# Substitutions in a minibinder against an RNA 2',3'-cyclic phosphodiesterase

A phenylalanine, flanked by leucine, valine and alanine, offers a broad aromatic face on one helix of the target, an RNA 2',3'-cyclic phosphodiesterase from Rhodobacterales. A 69-residue minibinder lies against this patch. Nothing here has been made or measured; all structures and binding effects are computed.

Target sequence: MIRAFVAIPLPEAVRSALAVQQFLLPLPRKVEPETFHLTLCFLGEVPDAVLEAAHEGFAAIVAPSFPLEIAGLGMFGGERPRVVWAGVRAGQPLERLQAKVERAARVAGAEPDSRKFTPHITLGRFAPPPPEDRMRLERAVAAGAGFHAGGFEVNQFVLYRSDPGGKGPRHQELARYPLGPGCT

Starting binder: MTYNLSDFLSPEQAELLLERLRTKAAESRDPRLARRYREVYEILKREQKYGGGLGAREWRQVIDVVTSD

A model of the two together, with the target as the first chain:
């Protein structure tokens, strides 16, 4: 019934740096910069009861805040590229948070993807382009291999609903969950 | 307060950015958007030639145009 996912939102300065990188890429189709995020877990389409149970599980997560850096550009899809992304460096705290989020989603009755977590920020998602356009895109991605946006402290994660829209999916924030030492 | 293109763009990417802004200005059918592309091109060209970085207002202009479709 509701399409939902859990993600880390990005500060404005990071989104701006990513938008400049995206502008340089000959992407067949771009993600809207205001929607840039680091996905922790896709829940897919779930009934309201599952979403409510997942929210309670996410709210119960206790995990530290941690630094996260954005570095490099890459592609998924091999010789048939379908996604261009910016890389993420954060280490074990990010991996542990993702594992807790994924587990809470499963306990609630969602069926998140079991593939290895590969943290990234999608800049474009598209059908594989023709070979000439693919090579142009690959060269532009390689030119951005040294890209770095300054690190920031991850102190929350967010549950979103995703609704279809004319220009691509629109995301509505449903809840936020703090990380770090807490208020006491 | 000061934004430098070299902080996150290679020299090759900086040249590509200038080229894309010039092309976008020439191809834009919206005269207001075309002017904004040209203004940002000149801001970045000046910074490339003379250094000194961009102020917050100039940086905001850059971001506004690169996030425009």

The binder's Leu17, Arg20, Leu21 and Lys24 on helix 1, and Val66 on helix 3, gather around the target's Phe23. Each candidate carries substitutions in the binder and is compared with the incumbent, the best design so far.

## Isoleucine in place of Val66, valine in place of Asp69

Predicted binding of this candidate versus the incumbent: weaker. Val66 touches the target's Ala19, Val20 and Phe23, but isoleucine keeps only Phe23, suggesting that an extra carbon spoils the fit. Position 69 makes no lasting contact either way.

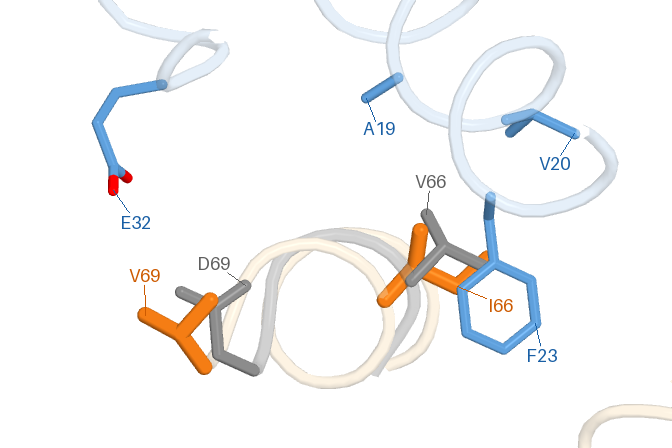
Substitutions Ile66 and Val69 with the target's Ala19, Val20, Phe23 and Glu32; old side chains are gray, new ones orange and target residues blue. Dashes in these pictures mark polar contacts in a single prediction; the text follows the consensus of the predictions, so the two can differ.

## Tryptophan in place of Phe8, tyrosine in place of Leu21

Put simply, this pair is predicted to make the binder stick far less tightly. No reliable binding arrangement emerges. Phe8 normally rests against the target's Val20 and Phe147, and Leu21 against its Phe23; either larger replacement might crowd the interface.

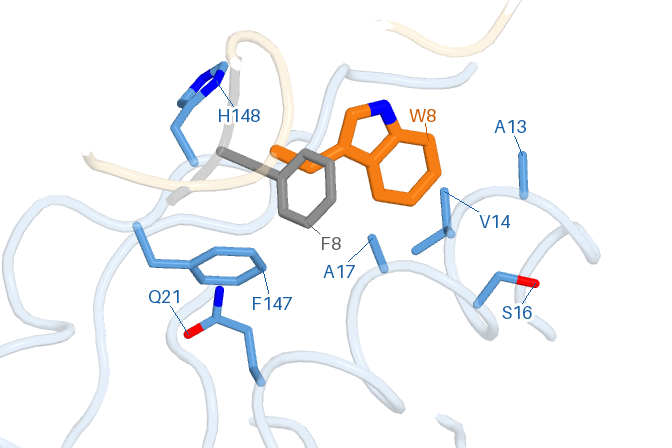
Tryptophan in place of Phe8, with the target's Ala17, Gln21, Phe147 and His148.

## Arginine in place of Lys24, methionine in place of Thr67

Relative to the incumbent, the modelled interaction is neither appreciably stronger nor weaker. Arginine only grazes the target's Phe23, where lysine made firm contact. Methionine extends position 67's reach from the target's Pro33 to Glu34, and the binder's Asp69 now meets Phe23. Gains and losses may cancel.

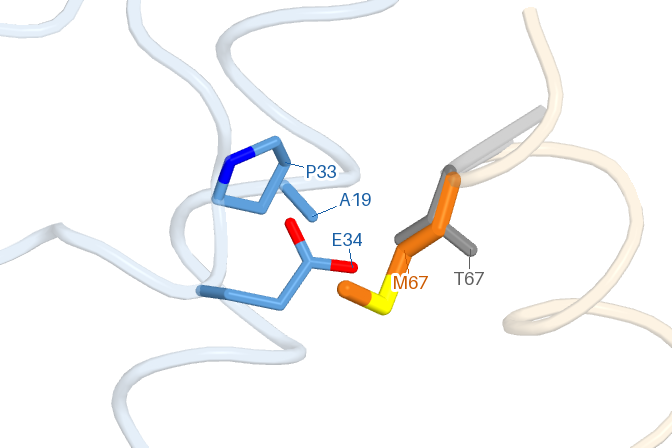
Methionine in place of Thr67, with the target's Ala19, Pro33 and Glu34.

## Arginine in place of Leu17, glutamate in place of Leu21

This candidate is annotated as strongly affinity-lowering in the prediction. Its placement is uncertain. Both leucines cover the target's Phe23, and Leu17 also its Leu24. Charged groups are costly to withdraw from water, so they probably suit this nonpolar surface poorly.

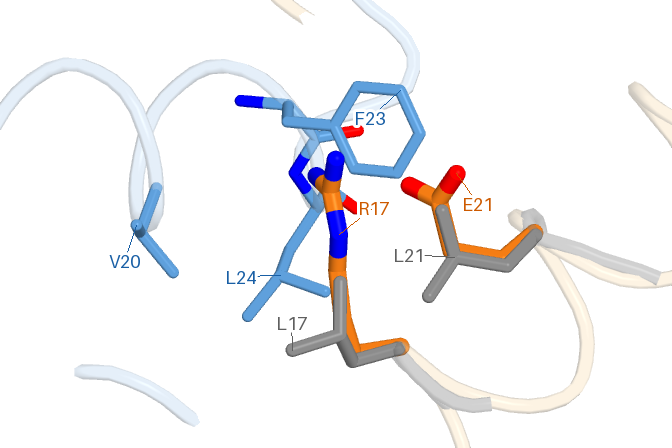
Arg17 and Glu21 laid onto the earlier design's pose, with the target's Val20, Phe23 and Leu24.

## Tyrosine in place of Gln13, methionine in place of Val66

Computed binding versus the incumbent: much weaker. The model finds no dependable complex. Tyrosine removes the amide with which Gln13 hydrogen-bonds to the target's Gln21, while methionine lengthens a side chain that may have little spare room. Either could be responsible.

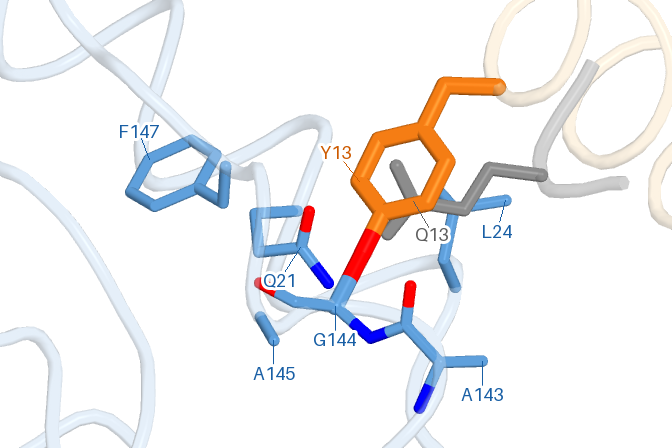
Tyrosine in place of Gln13, with the target's Gln21, Leu24 and Ala143.

## Glutamine in place of Leu16, methionine in place of Ile63

These substitutions are expected to make the binder hold less tightly. Polar glutamine scarcely reaches the target's Leu24, which Leu16 covered, and the binder's Gln13 also loses that contact. Methionine keeps the target's Ser16 and adds Val20, apparently without compensating.

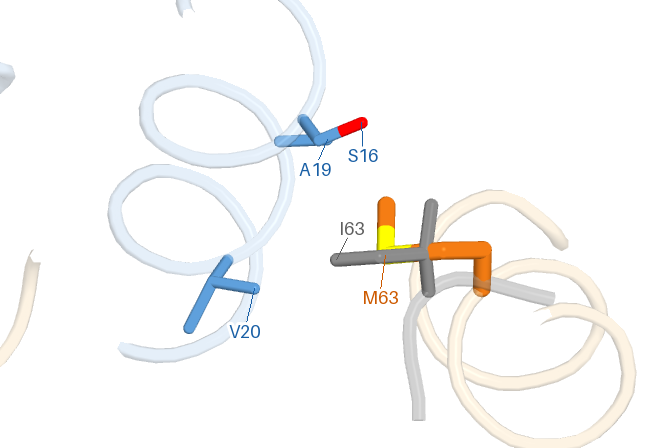
Methionine in place of Ile63, with the target's Ser16, Ala19 and Val20.

## Methionine in place of Trp59, valine in place of Ile63

Relative to the incumbent, the predicted interaction is stronger. Trp59 only brushes the target's Ser16 and Val20, whereas methionine settles against Ser16. Valine preserves Ile63's contact with that serine, and the binder's Tyr3 gains the target's Ala13. Smaller side chains may allow closer seating. This candidate becomes the incumbent, carrying both substitutions forward.

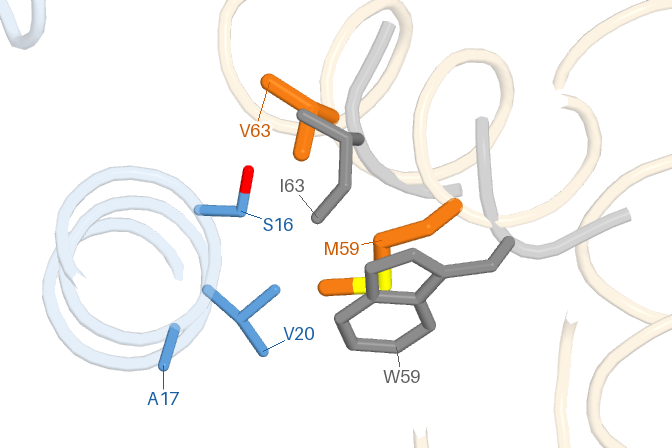
Substitutions Met59 and Val63 with the target's Ser16, Ala17 and Val20.

## Alanine in place of Leu16, tryptophan in place of Met59

The prediction marks this variant as affinity-lowering. Alanine hardly reaches the target's Leu24. The restored tryptophan touches its Ser16, and the binder's Tyr37 gains Phe23, but the binder's Tyr3 and Phe8 lose their hold on the target's Ala13, Val20 and Phe147. Bulk at 59 may displace the neighboring binder loop, though the shortened side chain at 16 could also explain the result.

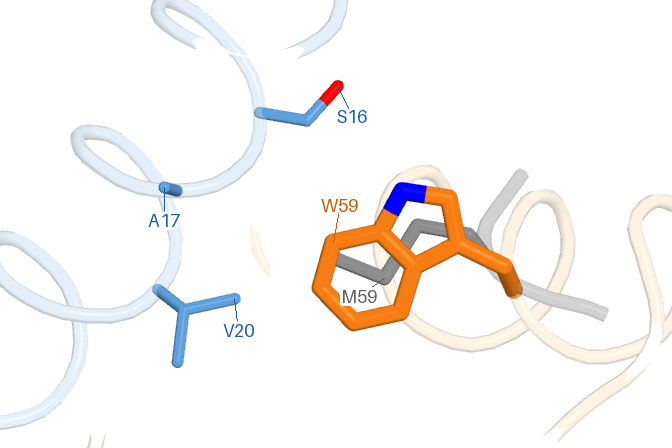
Tryptophan in place of Met59, with the target's Ser16, Ala17 and Val20.

## Leucine in place of Phe8, glutamate in place of Leu21

Modelled binding versus the incumbent: far weaker. Leu8 keeps the contact with the target's Ala17 and the backbone hydrogen bond to its Gln21, but loses Val20 and Phe147. Glu21 merely skims the target's Phe23, and the binder's Lys24 leaves it. New hydrogen bonds from the binder's Asp7 and Ser10 seem a poor exchange for this nonpolar packing.

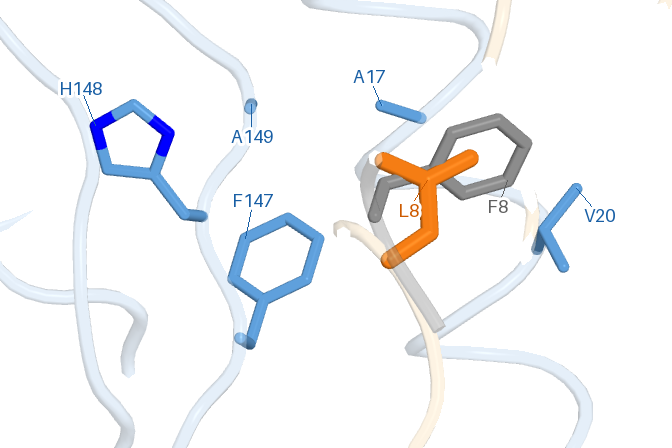
Leucine in place of Phe8, with the target's Ala17, Val20 and Phe147.

## Proline in place of Leu9, lysine in place of Leu21

In short, this binder is predicted to stick much less tightly. It cannot be placed with confidence. Proline constrains the loop and removes the leucine resting on the target's Val20, while lysine brings charge to its Phe23. Their effects cannot be separated.

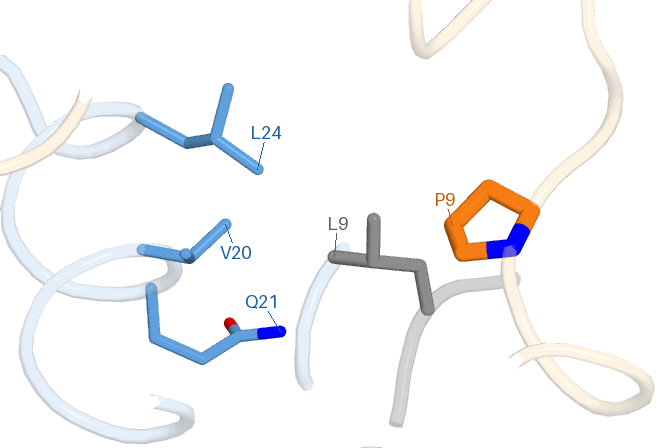
Proline in place of Leu9, laid onto the earlier design's pose, with the target's Val20, Gln21 and Leu24.

## Tyrosine in place of Leu16, isoleucine in place of Lys24

Relative to the incumbent, the computed interaction is essentially unchanged. Tyrosine takes over the contact with the target's Leu24, and isoleucine that with its Phe23. A ring or branched chain can plausibly supply the same hydrocarbon surface as leucine or lysine's stem. Neither substitution is kept.

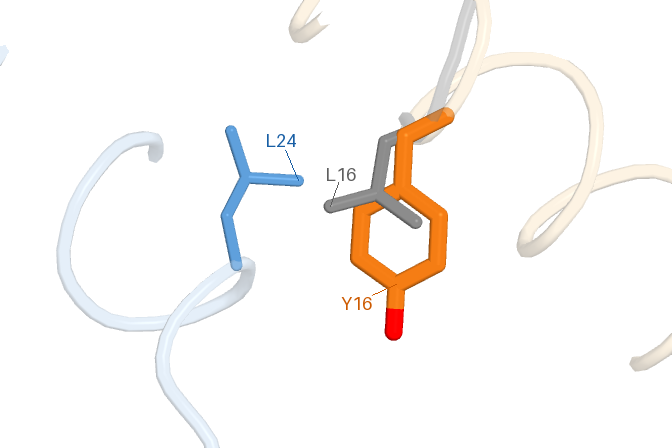
Tyrosine in place of Leu16, with the target's Leu24.

## Tyrosine in place of Asp7, phenylalanine in place of Lys24

This candidate is classed as affinity-lowering by the model. Tyrosine lies against the target's His148 and Gly150, where aspartate only grazed His148, and phenylalanine maintains contact with the target's Phe23. These contacts do not explain the decline.

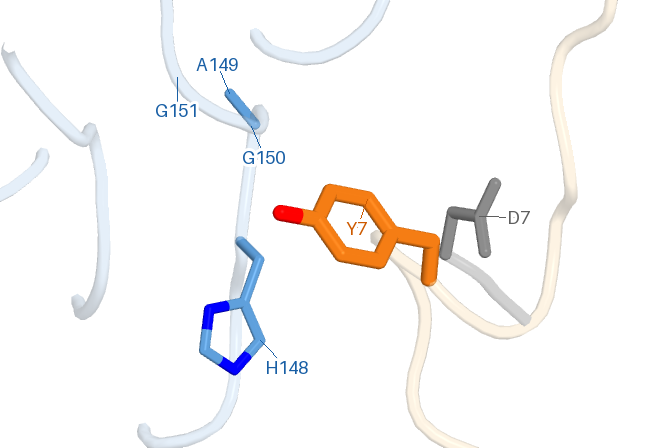
Tyrosine in place of Asp7, with the target's His148, Ala149 and Gly150.

## Asparagine in place of Gln13, glutamine in place of Arg60

Expected binding versus the incumbent: weaker. Asparagine, one carbon shorter, still touches the target's Leu24 but loses the hydrogen bond to its Gln21. The binder's Phe8 also releases Gln21 and Phe147. Neutral Gln60 forfeits arginine's salt bridge to the target's Glu12, so either lost polar link could matter.

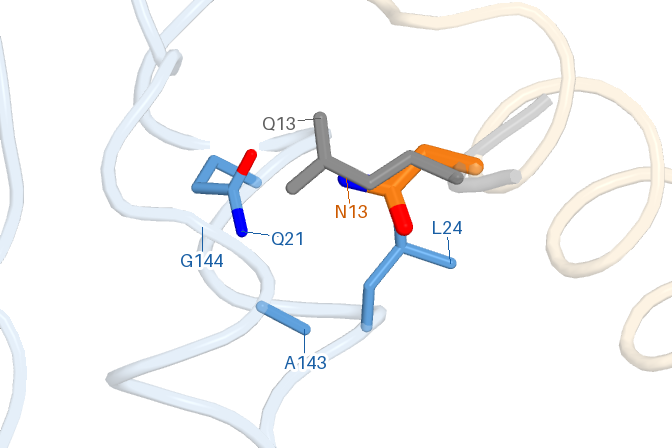
Asparagine in place of Gln13, with the target's Gln21, Leu24 and Ala143.

## Tyrosine in place of Leu9, tryptophan in place of Val66

Put plainly, the pair is predicted to loosen the binder's grip greatly. No trustworthy arrangement is found. Both original side chains meet the target's Val20, and large rings there may hold the surfaces apart.

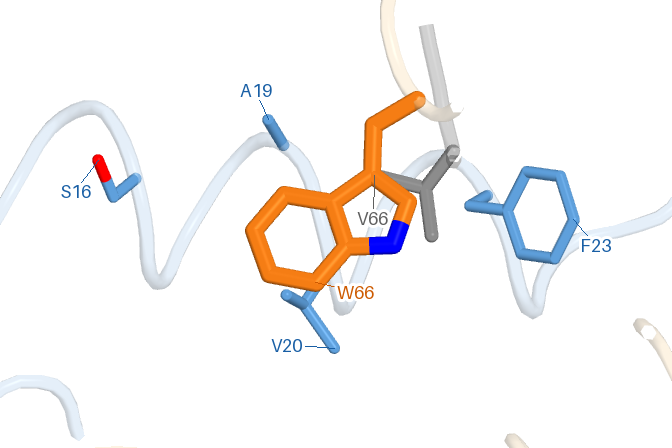
Tryptophan in place of Val66, with the target's Ala19, Val20 and Phe23.

## Glutamate in place of Leu9, glutamine in place of Arg20

Relative to the incumbent, the modelled interaction is weaker. Glutamate makes only glancing contacts around the target's Val20. Arg20 hydrogen-bonds to the backbone of the target's Phe23 and Leu24 and lies against both; shorter glutamine keeps only the Phe23 packing. The binder's Phe8 and Gln13 also lose their bonds to the target's Gln21.

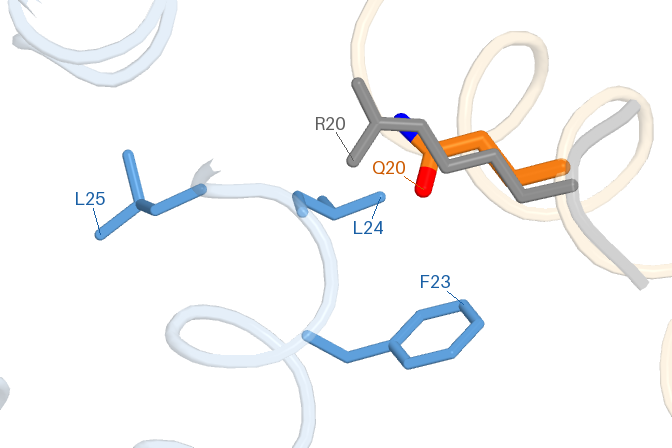
Glutamine in place of Arg20, with the target's Phe23, Leu24 and Leu25.

## Glutamine in place of Met1, histidine in place of Tyr50

This variant is annotated as affinity-enhancing in the prediction. Position 1 only brushes the target's Ala13 before and after, and position 50 has no persistent target contact, so the interface offers no explanation. The candidate becomes the incumbent.

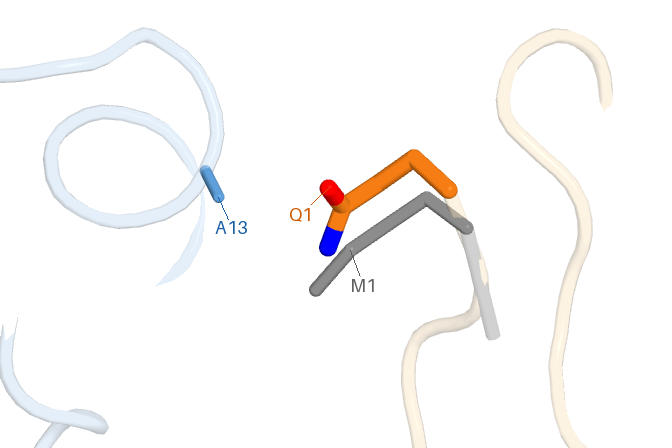
Glutamine in place of Met1, with the target's Ala13.

## The resulting design

The best design carries Gln1, His50, Met59 and Val63. It is predicted to bind more strongly than the start, with a confidently modelled interface.

Final binder: QTYNLSDFLSPEQAELLLERLRTKAAESRDPRLARRYREVYEILKREQKHGGGLGAREMRQVVDVVTSD

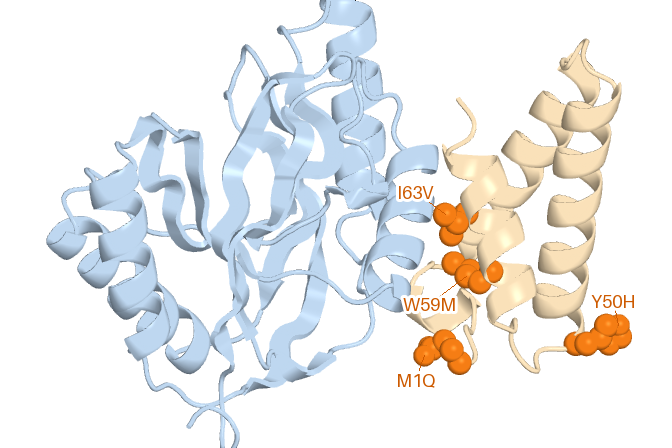
The whole final complex, with the target pale blue, the binder pale orange and side chains differing from the start as orange spheres.

## What this target wants from a binder

Because substitutions come in pairs, individual preferences remain inferences. The predictions favor nonpolar cover for the target's Val20, Phe23 and Leu24, supplied by the binder's Phe8, Leu9, Leu17, Leu21 and compact Val66. Binder position 16 appears to need a sizable hydrophobic surface, from leucine or tyrosine, while position 24 accommodates lysine, arginine or isoleucine.

They also favor polar side chains with sufficient reach: the binder's Gln13 for the target's Gln21, Arg20 for the backbone of its Phe23 and Leu24, and possibly Arg60 for its Glu12. Beside the target's Ser16, the binder's Met59 and Val63 together are preferred to the bulkier originals.

The changes to avoid, on these predictions, are charge at binder positions 9, 17 and 21, larger side chains at 66, and disturbance of the loop at 8 and 9.